# A nanobody against a bacterial cytochrome c

The surface this nanobody covers, on a cytochrome c from Gammaproteobacteria, is a largely hydrophobic patch of helices bordered by loops that carry charged residues. The structures and binding effects described here, however plausible, are computed predictions rather than measurements.

Target sequence: MPAGRPFSMESLMRGARLYQEQCAQCHGPDAQGHPDWQNPQVTAAPPLNGTGNEWKRTKAELLNAILNGVTRDGVPVMPAWKGRLTQQEAEDVIAWFQALWPVDVYEKWHKANADAPTAPRS

Starting nanobody: QVQLVESGGGLVQAGGSLKVSCAASGRPILLYTMAWFRQAPGKEREFVSGIGLFGSTKYADSVKGRFTISRDNTKNTVSLQMDSLKPEDTAVYYCAALRKPMTISPDEEEYDYWGQGTQVTVSS

Predicted complex (target, then binder):
């Protein structure tokens, strides 16, 4: 059985618009990544549509990358959105691009994310 | 996996109007560019119209000004209003979905999901 995907039409539509405004310039309008993303000599944004490696990151890791940015070997490669997007808005963006993932990719991610060793009680 | 079911086809006189609709289930259509293709007997299937997530549109030259594509993401439907119909518009009309919500392609090979089609017949 396919795993249920959390969705709210409002969250997905907000995420879609925020993605186009904040992310698409680097990650592509269909989240397909920069054409050179696999070239090791170029700093280029990877796909977020499930065809690259980002589906292997937990929700917490994805959220951290958006809010705090990404630095590789001391060099910033993705800016931080803390202060420009709220946590909910970043989660809406994540929900949007995860919705593009093939069902089997999302199901693998969801199972791995739910099986994390320890989750805080809310 | 989205399932697409077309409806609204039928027989109409030349110069008349008809609206065909495509109901989607299983997945929200906001994840896709939606398009209409058509196939007349003995001809290759051809692009008619497409619509991206935020309402950008594309039309085949043969239907520009006569056909209007629309989408309703909350009802999970896409529609094609066909006005000033001609006998050459006679075809089976297919709804299709492409998992590139911002890219409208006229190339049928790019579309991942297809409905079974609805017949539109325009009599002289």

Residues are numbered sequentially along each chain, without an antibody numbering scheme. The binder's CDR1 lies against target M9, L12, M13 and A99, its CDR2 against A16 and R17, and its CDR3 against Q20, P29, D30, W96 and L100. Each trial makes replacements in the binder and is compared with the running best, initially the starting design.

1. T57A changes a CDR2 residue with no lasting target contact, and R99Q a CDR3 arginine that only grazes target L100, W101 and P102. The modelled interface improves, and both replacements are kept. A57 remains out of contact, while Q99 hydrogen-bonds to the backbone of target L100. That bond is a plausible source of the gain, though the two changes are not tested separately.

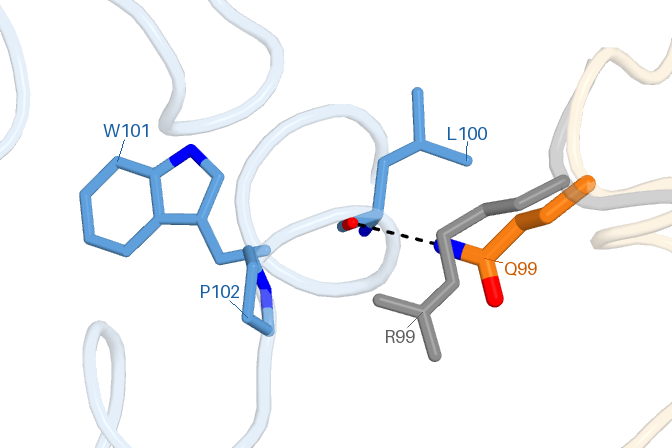
R99Q beside target L100, W101 and P102, with the old side chain in gray, the new one in orange and the target's residues in blue. In every panel, a dashed line is a polar contact in that particular model; some don't hold up in repeat predictions, and the text doesn't count them.

2. G26S alters a CDR1 glycine that does not engage the target, and K100R alters the CDR3 lysine resting against target D30. This time the modelled interface deteriorates. S26 finds no partner and R100 still rests against D30, so the contacts do not explain the loss.

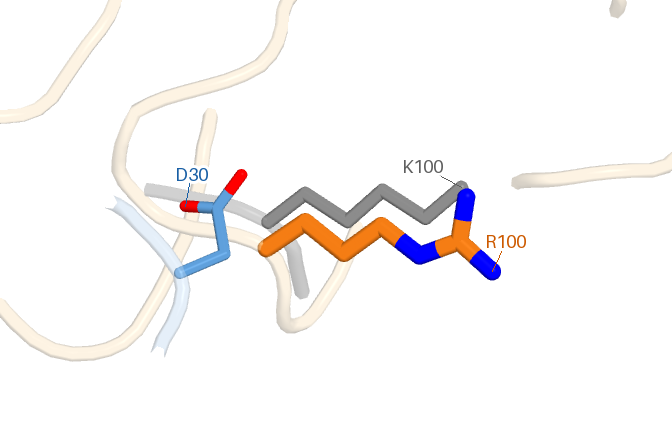
K100R next to target D30.

3. P28S and P101F replace two prolines: one in CDR1 that brushes target M9 and L12, and one in CDR3 that sits against target W96 and L100. The modelled interface deteriorates sharply, and the binder can no longer be placed reliably. Proline restricts the backbone, so either replacement could loosen a loop, and phenylalanine may also be too large for the site.

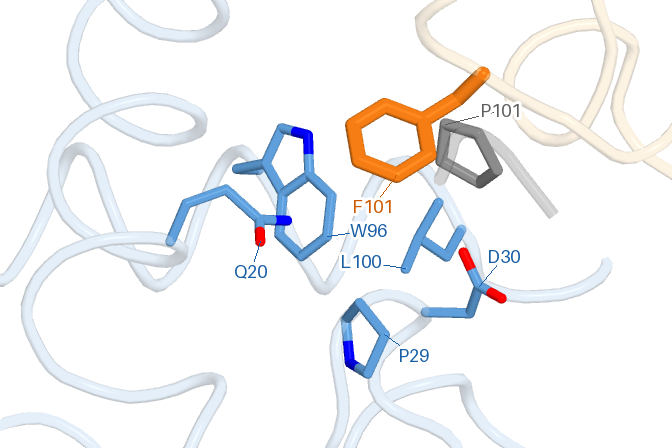
P101F with target Q20, P29, D30, W96 and L100.

4. L30F and L31V change neighbouring CDR1 leucines. In the running best, the first touches target M9, L12, M13 and W96, and the second target W96 and A99. The result is a deterioration of the modelled interface. F30 loses M13, and V31 trades W96 for target L100, although binder R27 gains a hydrogen bond to the backbone of target W101. Both new side chains are hydrophobic, which suggests that shape matters here too.

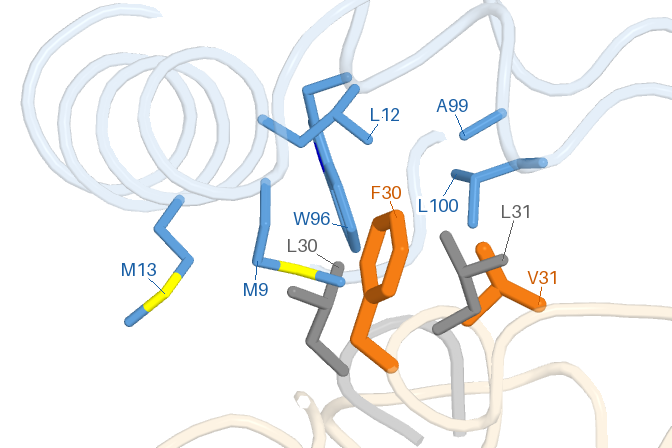
L30F and L31V with target M9, L12, M13, W96, A99 and L100.

5. L31M replaces the leucine against target W96 and A99, while P101I replaces the proline against target W96 and L100. A large deterioration of the modelled interface follows, with no dependable binding position. These replacements stay nonpolar, but they may disturb the fit around W96 from both CDR1 and CDR3.

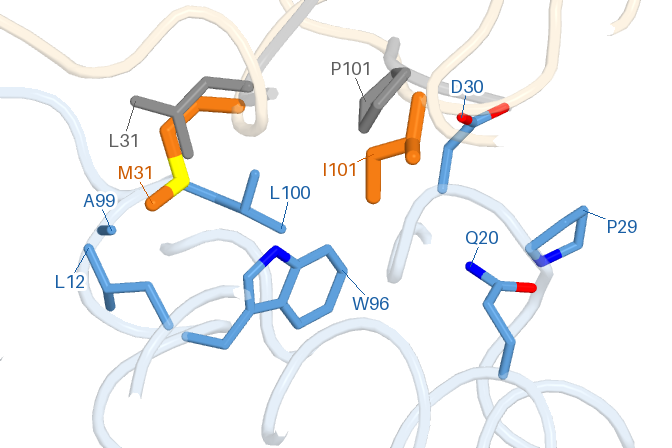
P101I and L31M with target L12, Q20, P29, D30, W96, A99 and L100.

6. P28N and K100N put asparagine in place of the proline skimming target M9 and L12 and the lysine beside target D30. The modelled interface deteriorates badly, leaving the binder's placement uncertain. Losing proline's rigidity could be responsible, as could losing a long, positive side chain next to an aspartate.

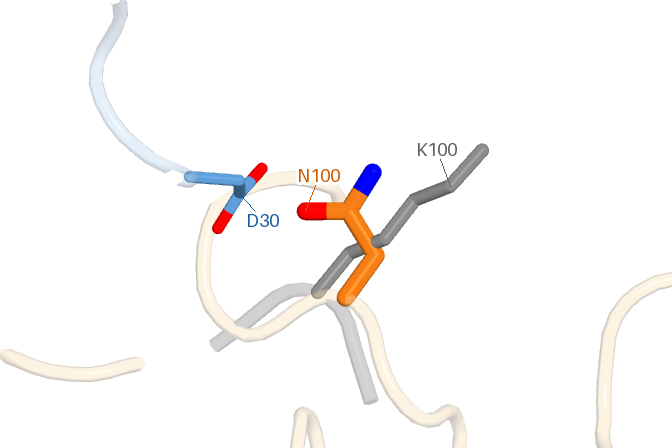
K100N near target D30, with the variant laid onto the earlier design's pose.

7. S56K in CDR2 and D112R in CDR3 change residues that have no steady contact with the target. Together they improve the modelled interface and join the running best. Neither new side chain settles against the target, so direct contacts offer no explanation. Both make the binder more positive, and a longer-range electrostatic effect is possible.

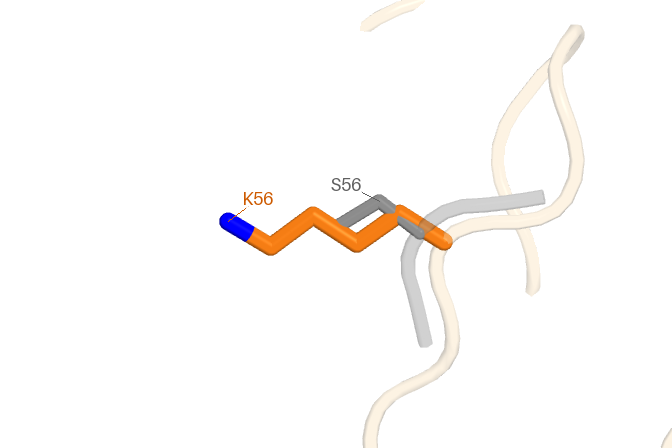
S56K, with no target residue close enough to be drawn.

8. L30D replaces the leucine lying on target M9, L12 and M13, and F54Y the CDR2 phenylalanine lying on target A16 and R17. Here the modelled interface deteriorates severely, and no convincing complex emerges. Burying a carboxylate among methionines and leucine is costly, making L30D the likelier cause, but the tyrosine's effect cannot be separated from it.

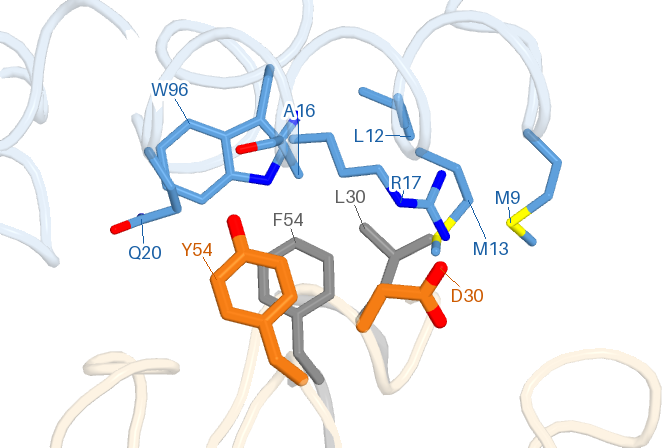
F54Y and L30D with target M9, L12, M13, A16, R17, Q20 and W96, the variant laid onto the earlier design's pose.

9. L30G and L31Y act on the leucine pair, which now touches target M9, L12 and M13 through the first residue and target A99 and L100 through the second. The modelled interface deteriorates greatly, without a trustworthy arrangement of the two chains. Glycine probably leaves a hydrophobic surface uncovered, while tyrosine may crowd the space next to it.

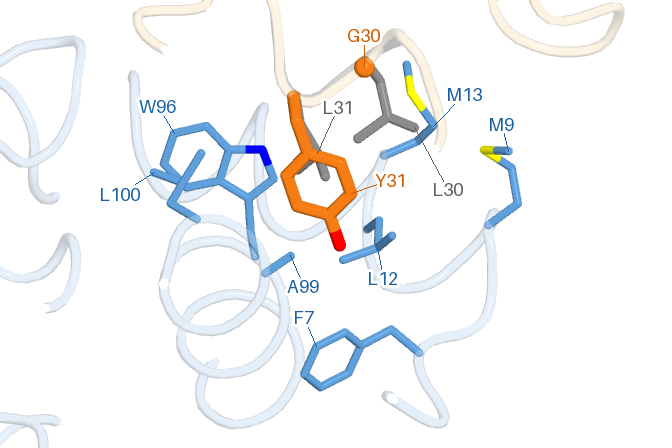
L31Y and L30G with target F7, M9, L12, M13, W96, A99 and L100, the variant laid onto the earlier design's pose.

10. Q99M replaces the glutamine bonded to the backbone of target L100, and K100H the lysine against target D30. With this pair, the modelled interface deteriorates. H100 stays against D30 and hydrogen-bonds to it, and binder T103 adds a backbone hydrogen bond to D30, but M99 has no lasting contact. The new bonds apparently do not make up for losing the glutamine's bond, the lysine's charge, or both.

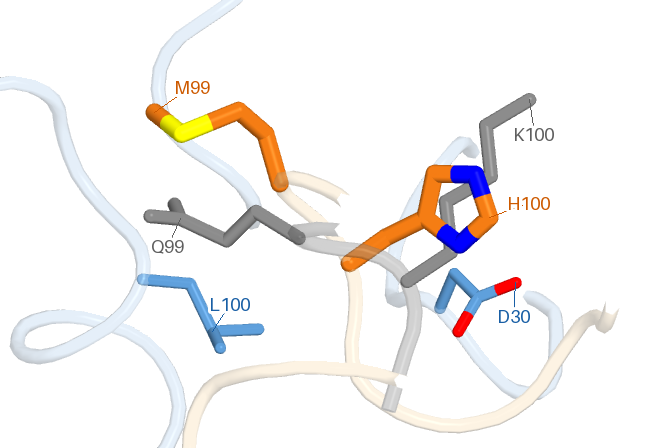
K100H and Q99M with target D30 and L100.

11. L31V shortens the leucine against target A99 and L100, and T103Y replaces the CDR3 threonine that hydrogen-bonds to target D30. The deterioration in the modelled interface is large. V31 keeps the same partners, whereas Y103 only brushes D30. The lost hydrogen bond is the clearest suspect, though valine, also present in trial 4, may contribute.

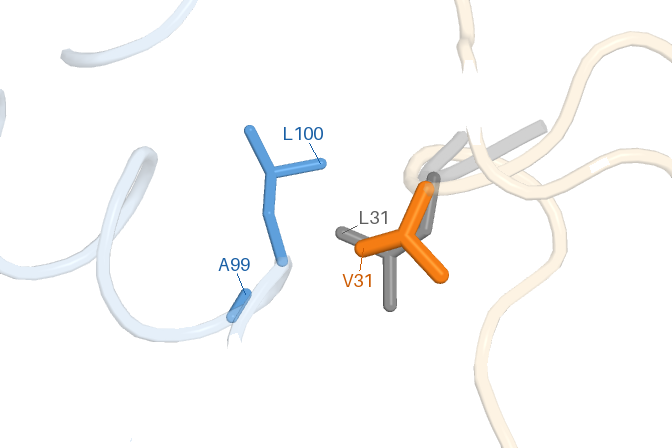
L31V against target A99 and L100.

12. L30R changes the leucine on target M9, L12 and M13, and K100A the lysine on target D30. The modelled interface deteriorates steeply, and the binder has no well-defined position. The likely problem is a double mismatch: a charge arrives at a hydrophobic patch, while another disappears from beside an acidic residue.

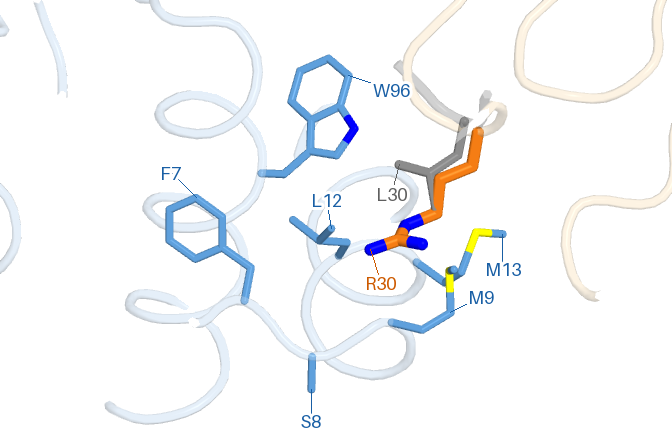
L30R with target F7, S8, M9, L12, M13 and W96, the variant laid onto the earlier design's pose.

13. R27P replaces a CDR1 arginine that hydrogen-bonds to the backbone of target A99 while sitting near the like charge of target R5. L30R accompanies it, at the leucine on target M9, L12 and M13. The modelled interface again deteriorates heavily, with the docking left unresolved. Proline cannot donate a hydrogen bond, and arginine probably suits the hydrophobic patch poorly.

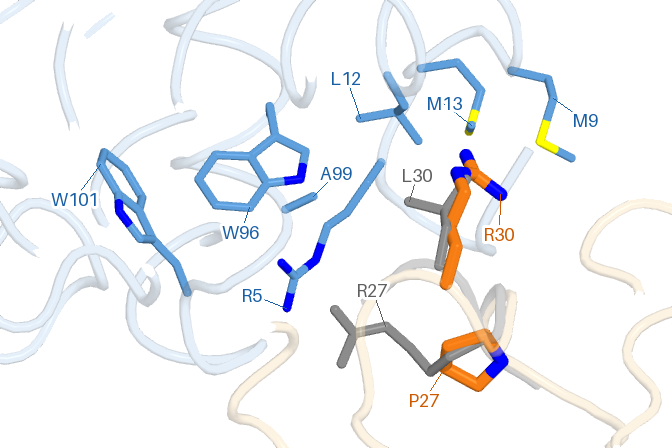
L30R and R27P with target R5, M9, L12, M13, W96, A99 and W101.

14. R27K changes the arginine bonded to target A99, and K100H the lysine next to target D30. A major deterioration of the modelled interface results. K27 merely grazes target M1 and V103, and binder Q99 loses its bond to target L100, although H100 and T103 make the same new bonds to D30 as in trial 10. Positive charge alone seems not to reproduce what arginine does at binder position 27, but the histidine may share responsibility.

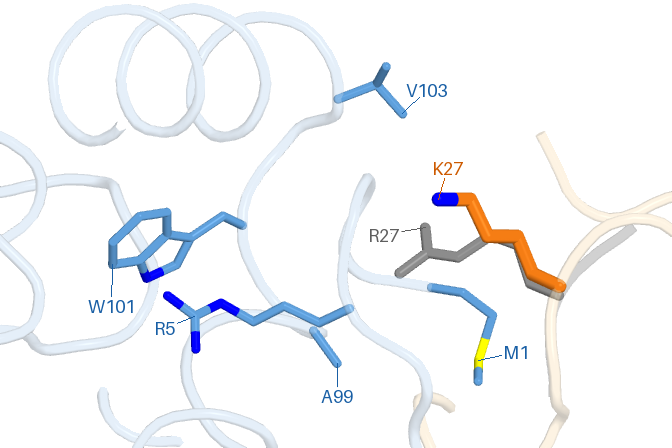
R27K with target M1, R5, A99, W101 and V103.

15. R27I and Q99A replace the residues that hydrogen-bond to the backbone of target A99 and L100, respectively. The modelled interface deteriorates by a wide margin. Neither new side chain holds a contact with the target. Any relief from repulsion by target R5 appears to be outweighed by the loss of those bonds.

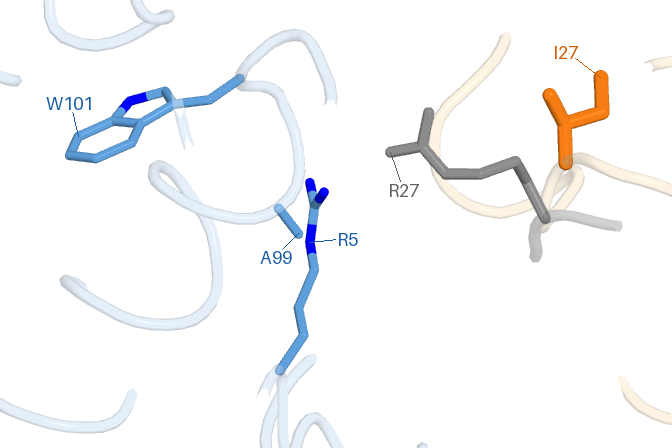
R27I with target R5, A99 and W101.

16. L30I changes the leucine on target M9, L12 and M13, and G52R a CDR2 glycine without a steady target contact. The modelled interface improves, so both are carried forward. I30 keeps the same partners, and R52 makes no lasting contact. Isoleucine may fit the patch more snugly, or the arginine may act indirectly, but the contacts do not settle the question.

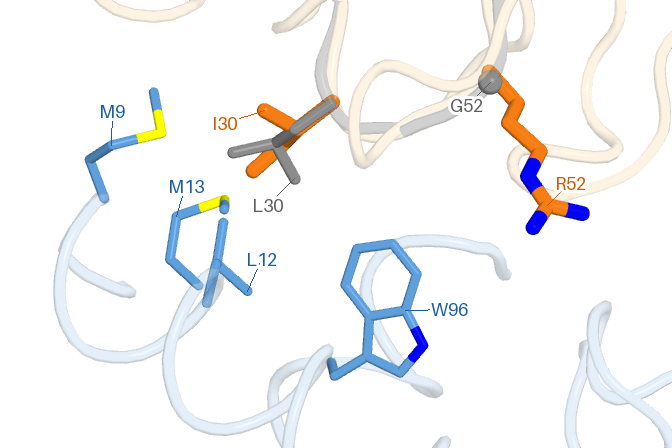
L30I and G52R, with target M9, L12, M13 and W96.

17. I30Y replaces the isoleucine on target M9, L12 and M13, and P101R the proline on target W96 and L100. The modelled interface deteriorates drastically, and the binder's position becomes unreliable. Both replacements put larger, more polar side chains against hydrophobic surfaces, which probably disrupts the fit.

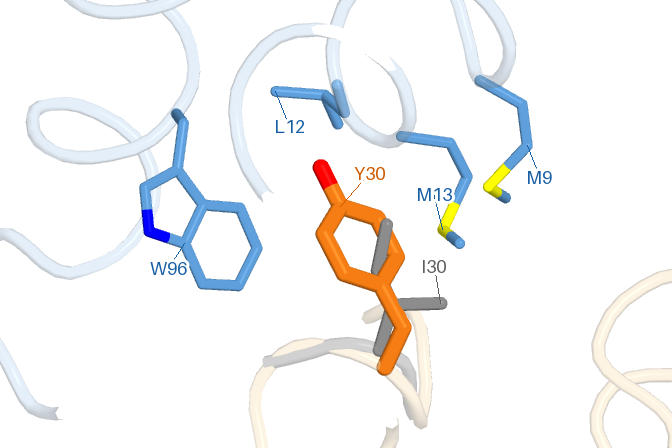
I30Y with target M9, L12, M13 and W96, the variant laid onto the earlier design's pose.

The overall best is the design from trial 16, carrying L30I, G52R, S56K, T57A, R99Q and D112R. Its modelled interface is confidently predicted and greatly improved over the start.

Final nanobody: QVQLVESGGGLVQAGGSLKVSCAASGRPIILYTMAWFRQAPGKEREFVSGIRLFGKAKYADSVKGRFTISRDNTKNTVSLQMDSLKPEDTAVYYCAALQKPMTISPDEEEYRYWGQGTQVTVSS

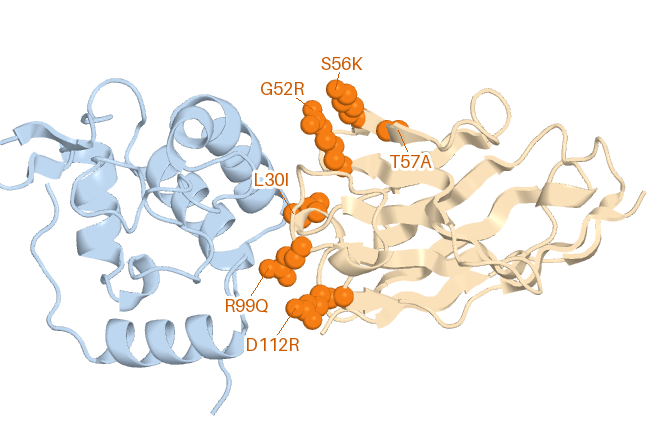
The whole final complex, with the target in pale blue, the binder in pale orange and the side chains that differ from the start as orange spheres.

Because every trial pairs two replacements, the preferences at individual positions remain inferences. For the hydrophobic patch, the predictions favor medium-sized aliphatic side chains: isoleucine or leucine at binder position 30 against target M9, L12 and M13, and leucine at 31 against target W96 and A99. They also favor keeping binder P101 against target W96 and L100. In the final model, binder L53 adds to the cover over W96, and binder F54 lies on target A16 and R17.

Around that patch, the predictions favor specific polar partners. Binder R27 and Q99 hydrogen-bond to the backbone of target A99 and L100. Target D30 is met by binder K100, a hydrogen bond from T103 and a backbone hydrogen bond from M102, which also rests on target Q20 and P29. Added positive charge at binder positions 52, 56 and 112, outside the direct contacts, accompanies predicted gains.

The predictions argue against charged residues, aromatic rings or glycine at binder position 30, against replacing L31, P28, K100 or P101, and against giving up the hydrogen bonds of R27, Q99 and T103.